Student: The target is an FeS cluster biogenesis domain-containing protein from Buchnera aphidicola: MTNITISCKAIQQIQKLMKKENKIGIKLGIKKSGCAGMKYYMKFIKAIDKNDVCLISNSNIIISAYSKHVLMLNGTKIDFEKEGLNYNFKFKNKKIKDFCGCGESFNI

The starting design is an 80-residue minibinder: MSPEDRARNERRLALLNRLNRRLVEALAAEARRRGLPVVIEGGEVYLEDTGEELSPFEFDGAARLYDEVLAEFNAAVEAQ

Where do they meet?

Tutor: The site spans the target's N-terminus, a strand including Val53 and Cys54, a helical stretch from Ser67 to Met72, and loops bearing Asn74, Lys94 and Lys95. All structures and outcomes here are computed, with no experimental confirmation.

Student: Round one changes the binder by p.Leu13Met, p.Glu53Asp and p.Phe57Ala. Helical Leu13 touches target Val53; in a loop, Glu53 pairs with target Lys95 and Phe57 touches target Met72 and Ile108. How does binding look?

Tutor: Poor; predicted binding deteriorates. Met13 shifts to target Leu55, Asp53 loses the salt bridge, and Ala57 loses steady contact. Any could contribute.

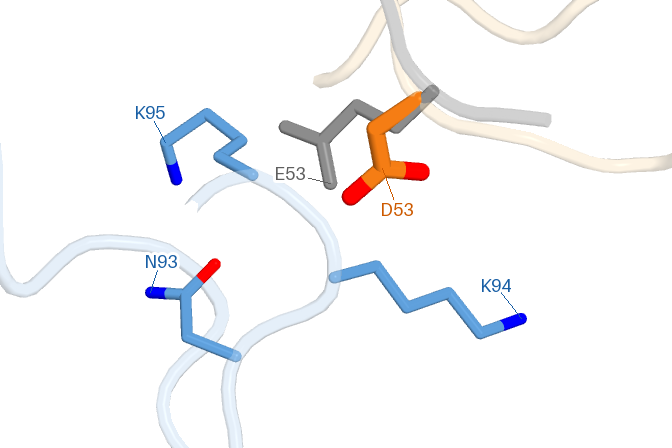
Binder p.Glu53Asp near target Lys94 and Lys95, with the old side chain gray, the new orange and target residues blue. Each close-up shows one of several predicted models, with close polar atoms joined by dashes; the description keeps to bonds found in a majority of the models.

Student: Next come p.Phe73Tyr and p.Glu78Ile in helix 2. Phe73 rests against target Val53, Ser67 and Val70; Glu78 grazes target Asn51. An improvement?

Tutor: No, a large predicted step backward. No reliable binding arrangement emerges, so contacts cannot explain it.

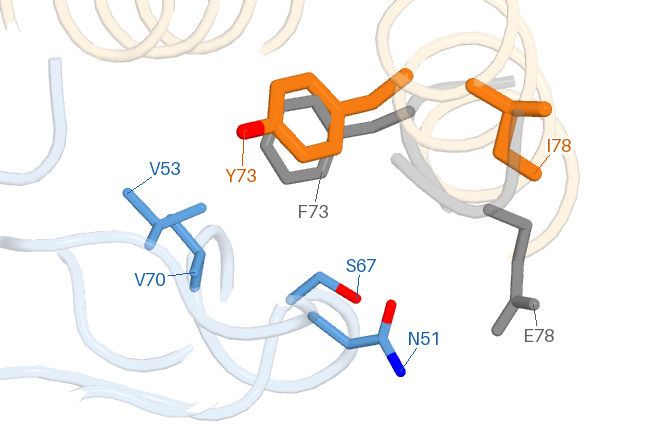
Changes p.Phe73Tyr and p.Glu78Ile near target Asn51, Val53, Ser67 and Val70.

Student: Is p.Leu13Gln, replacing the leucine against target Val53, a stronger binder?

Tutor: No, predicted weaker. Gln13 hydrogen-bonds to target Thr2 and the Cys54 backbone but, like methionine, leaves Val53. That nonpolar contact probably matters more.

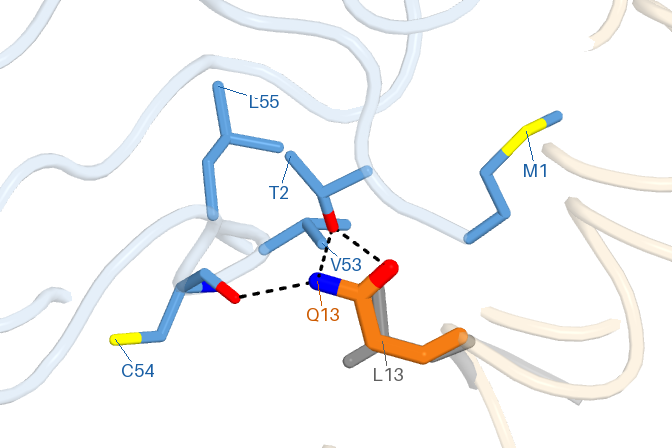
Change p.Leu13Gln near target Thr2, Val53 and Cys54.

Student: In helix 1, Asn17 hydrogen-bonds to target Met1's backbone, and Arg18 has no steady partner. Would p.Asn17Glu with p.Arg18Glu impair recognition?

Tutor: Yes, in the prediction. Glu17 still touches Met1 but loses the bond, perhaps because glutamate cannot donate one. Glu18 stays unengaged, though its reversed charge could matter.

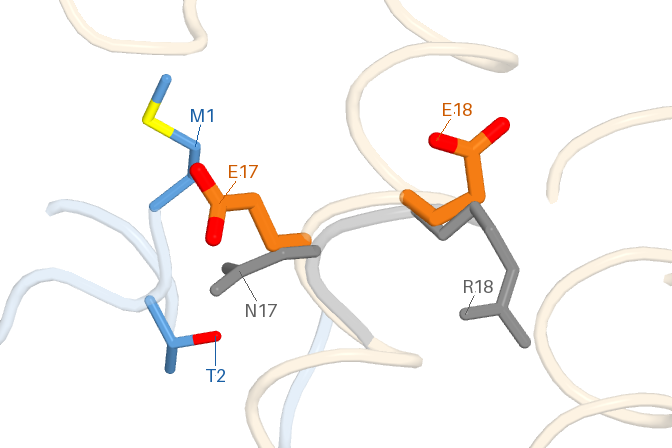
Changes p.Asn17Glu and p.Arg18Glu near target Met1 and Thr2.

Student: How do p.Asn9Asp, p.Val77Ala and p.Glu78Trp look? Asn9, in helix 1, hydrogen-bonds to target Cys54's backbone, Val77 touches target Asn51 and Ser67, and Glu78 brushes that Asn51.

Tutor: Very poor; predicted binding deteriorates sharply. The complex is too uncertain to single out a cause.

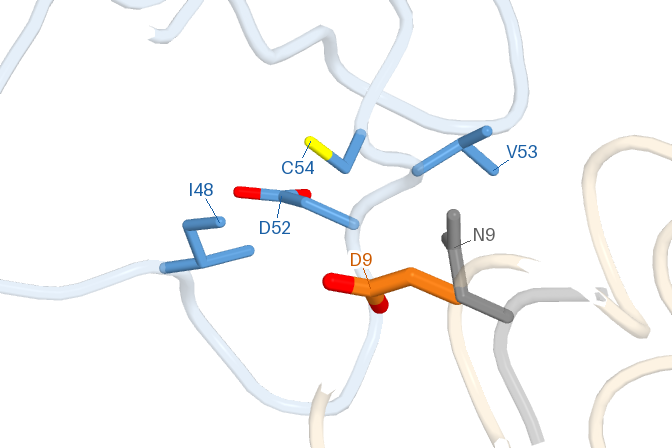
Change p.Asn9Asp near target Asp52, Val53 and Cys54.

Student: Now p.Phe73Tyr, at the target's Val53 and Val70 patch, comes with p.Glu52Thr, at a loop position without steady contact. Does this beat the running best?

Tutor: No, the model shows a big step backward. Thr52 stays unengaged, while Tyr73 keeps target Ser67 but loses both valines. Its hydroxyl may suit that greasy surface badly.

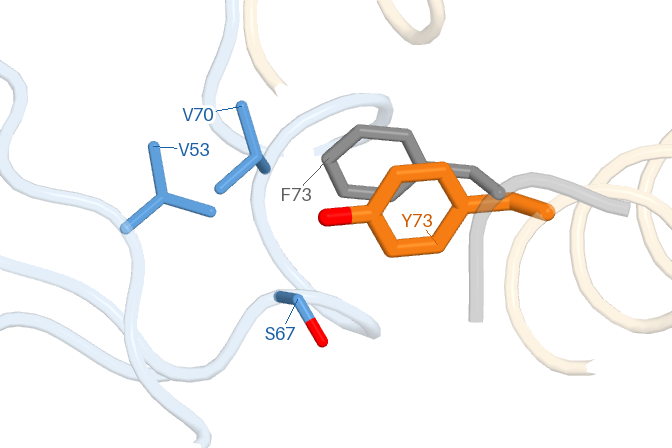
Change p.Phe73Tyr near target Val53, Ser67 and Val70.

Student: Glu44, on strand 2, hydrogen-bonds to target Asn74 and forms a salt bridge with target Lys95. Does p.Glu44Met bind more strongly?

Tutor: Yes, predicted stronger, and it becomes the running best. Met44 lies against target Asn74 and Gly75. Snug packing may be worth more here than polar bonds that compete with water.

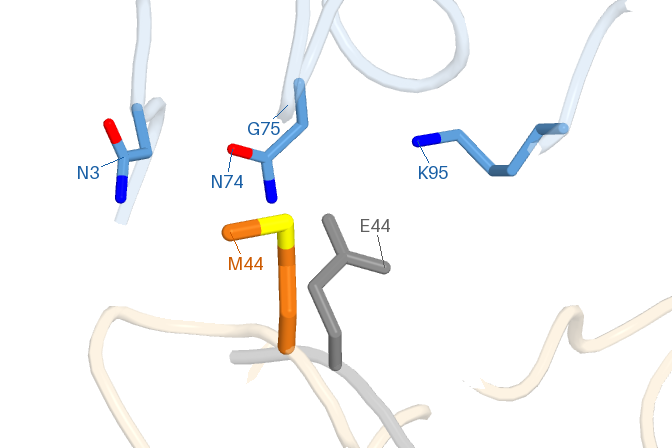
Change p.Glu44Met near target Asn74, Gly75 and Lys95.

Student: Would p.Phe73His, replacing the ring against the target's valines, impair recognition?

Tutor: Yes, severely, the model says. His73 hydrogen-bonds to target Ser67's backbone but leaves the valines, and binder Asn74 loses its bonds to target Ser67 and Lys68. Together with tyrosine, this suggests the position needs a nonpolar ring.

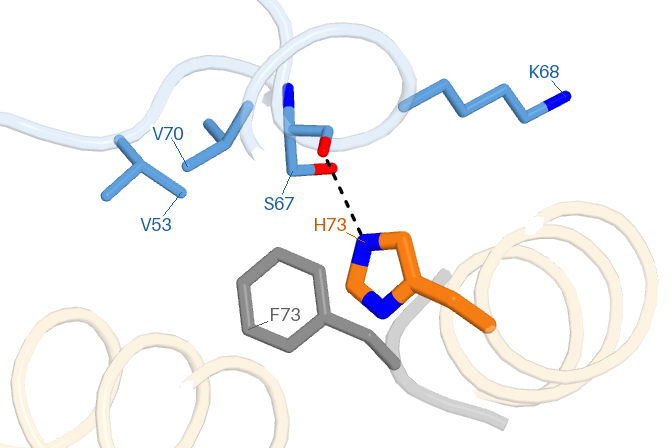
Change p.Phe73His near target Val53, Ser67 and Val70.

Student: Arg12, in helix 1, hydrogen-bonds to the backbone of target Lys50 and Asp52. How does p.Arg12Ala look?

Tutor: Poor; expected binding falls. Ala12 merely grazes target Val53. Arginine's reach and hydrogen-bond donors probably secure this edge.

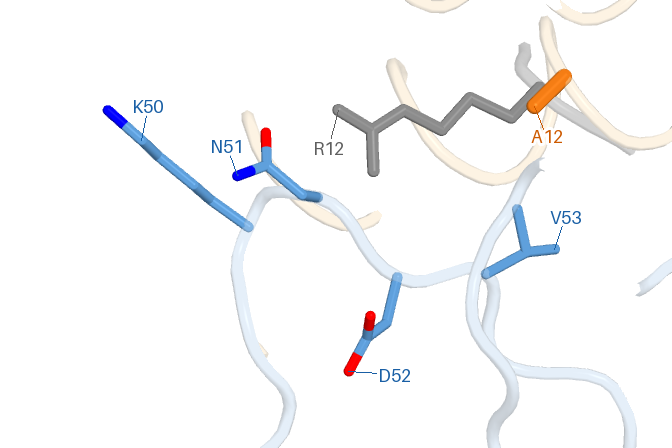
Change p.Arg12Ala near target Lys50, Asp52 and Val53.

Student: Are p.Arg8Gly, p.Asn9Tyr and p.Asn74Ser an improvement? Arg8 has no steady partner, Asn9 holds target Cys54, and binder Asn74 hydrogen-bonds to target Ser67 and Lys68.

Tutor: No, a major predicted setback, without a trustworthy arrangement. Lost hydrogen bonds or glycine loosening the helix are possible but untested explanations.

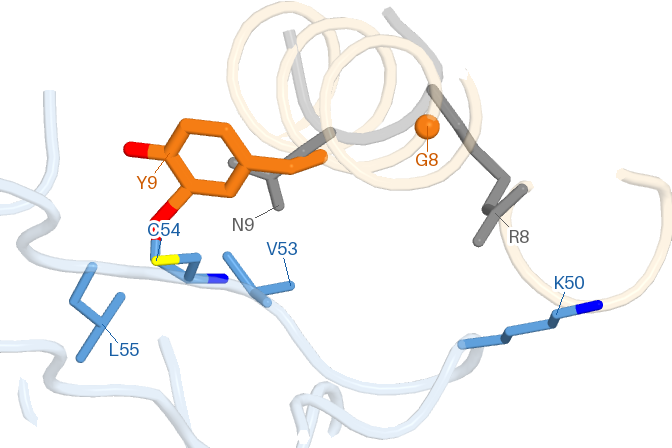
Changes p.Asn9Tyr and p.Arg8Gly near target Lys50, Val53 and Cys54.

Student: Asn20, in helix 1, skims target Met1, Leu71 and Asn74; loop residue Glu58 has no steady contact. Is p.Asn20Glu with p.Glu58Asp stronger?

Tutor: Yes, predicted stronger, so both carry forward. Glu20 hydrogen-bonds to target Thr2 and packs against target Leu71 and Asn74, while Asp58 stays unengaged. Glu20's extra reach plausibly helps, though it is not isolated.

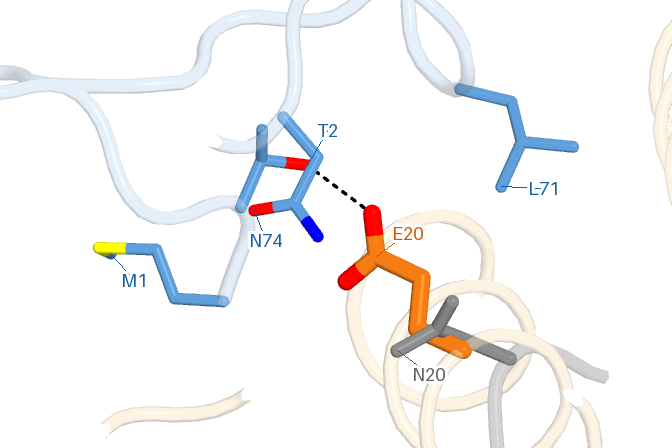
Change p.Asn20Glu near target Thr2, Leu71 and Asn74.

Student: Would the helix changes p.Leu19Ala, p.Tyr66Phe and p.Leu70Thr impair recognition? Leu19 lacks steady contact. Tyr66 and Leu70 touch target Leu71, and Tyr66 also packs against target Met72 and hydrogen-bonds to its backbone.

Tutor: No, predicted recognition improves, giving a new running best. Ala19 meets target Leu71, which Thr70 only brushes. Phe66 gives up the hydrogen bond, keeps its packing and adds target Lys95; Glu20's bond to target Thr2 goes too. Smaller side chains may seat the helices better, but the credit cannot be divided.

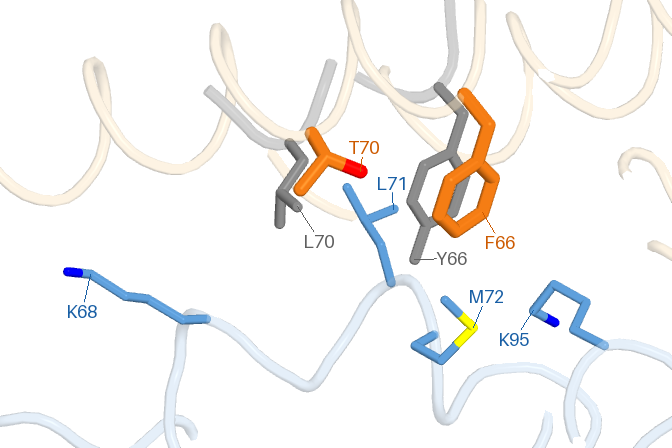
Changes p.Tyr66Phe and p.Leu70Thr near target Leu71, Met72 and Lys95.

Student: How do p.Arg8Asp, p.Gly42Thr and p.Ser55Leu look? Arg8 grazes target Lys50. In loops, Gly42's backbone hydrogen-bonds to target Asn3, and Ser55 touches target Lys94.

Tutor: Very poor; modelled binding drops steeply. Leu55 keeps Lys94, but Asp8 and Thr42 lack steady contact, and Met44 leaves target Gly75. The loop may need glycine's flexibility, though other changes could contribute.

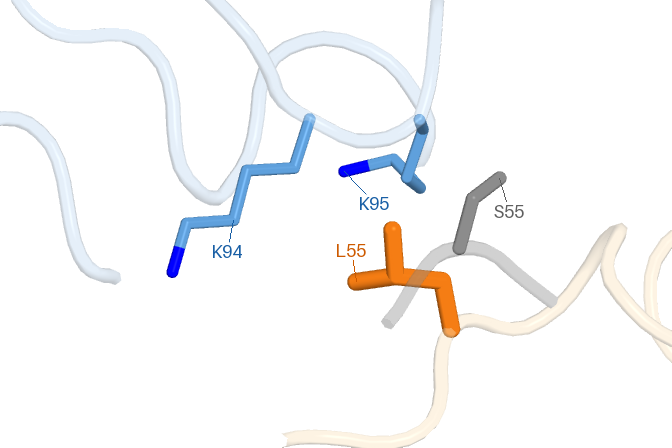
Change p.Ser55Leu near target Lys94 and Lys95.

Student: Is p.Asn9Val alone, replacing the partner of target Cys54's backbone, an improvement?

Tutor: No, a large computed step backward. Val9 loses steady contact, and binder Met1, Leu13 and Leu16 lose packing too. Asparagine's amide seems to anchor helix 1, consistent with the aspartate and tyrosine rounds.

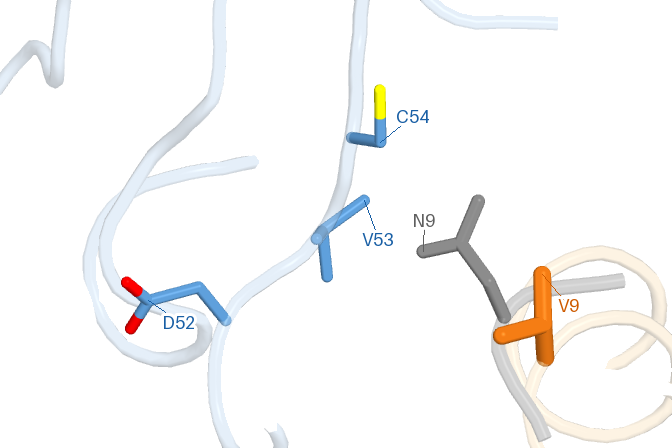
Change p.Asn9Val near target Asp52, Val53 and Cys54.

Student: The binder's terminal Met1 touches target Ile48, and Glu53 now pairs with target Lys77 and touches target Lys94. Is p.Met1Gln with p.Glu53Ser stronger?

Tutor: No, predicted weaker. Gln1 scarcely reaches Ile48, and Ser53 keeps Lys94 but loses the salt bridge. Either loss may outweigh the contacts gained elsewhere.

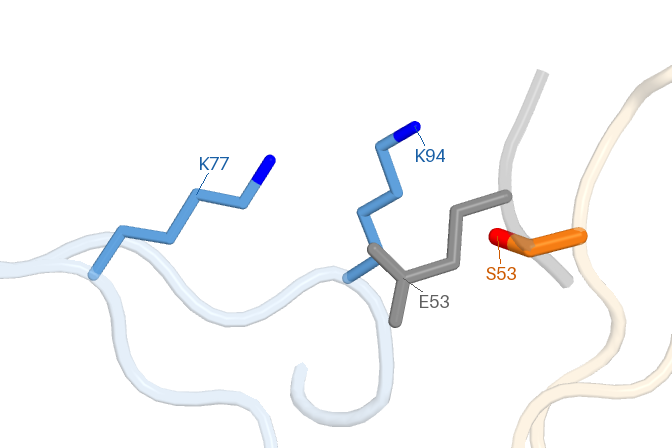
Change p.Glu53Ser near target Lys77 and Lys94.

Student: Ala19 sits against target Leu71, and Phe66 against target Leu71, Met72 and Lys95. Would p.Ala19Phe with p.Phe66Trp impair recognition?

Tutor: Yes, greatly, in the prediction. Trp66 keeps the same partners, but Phe19 hardly touches Leu71, and Leu16 leaves target Thr2. Crowding is plausible, though the contacts do not establish it.

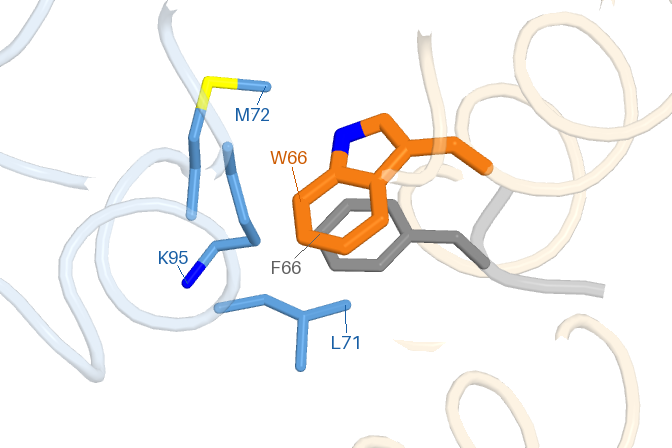
Change p.Phe66Trp near target Leu71, Met72 and Lys95.

Student: Which design is best overall?

Tutor: The one carrying p.Leu19Ala, p.Asn20Glu, p.Glu44Met, p.Glu58Asp, p.Tyr66Phe and p.Leu70Thr, predicted to bind far better than the start, with a confidently modelled interface: MSPEDRARNERRLALLNRAERRLVEALAAEARRRGLPVVIEGGMVYLEDTGEELSPFDFDGAARLFDEVTAEFNAAVEAQ

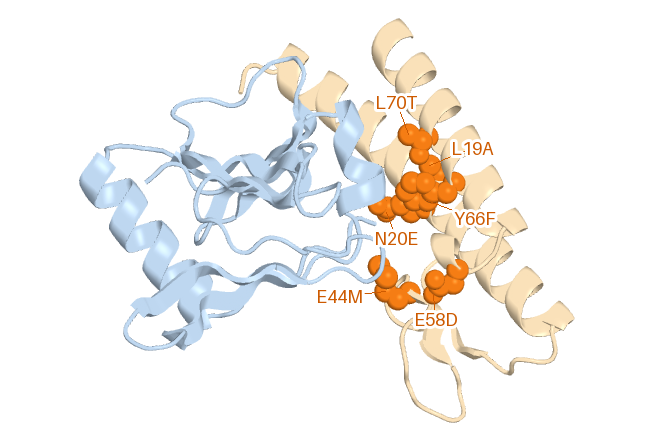
The final complex, with the target pale blue, the binder pale orange and changed side chains as orange spheres.

Student: So what does this target want from a binder?

Tutor: The predictions favor hydrogen bonds to its exposed backbone alongside nonpolar packing. Single changes give the clearest evidence: Asn9's amide at target Cys54, Arg12's long donor at target Lys50 and Asp52, Leu13 against target Val53, Phe73 by target Val70, and Met44 over target Asn74 and Gly75.

Grouped changes more tentatively favor small Ala19, longer Glu20 and aromatic Phe66 around target Leu71, plus keeping Asn17, Gly42 and an acidic Glu53 by the target's lysines.

The predictions argue against polar replacements at binder positions 13 and 73, losing the backbone bonds from 9 and 12, and enlarging 19 and 66 together. A new hydrogen bond is not expected to repay lost packing on the target's valines.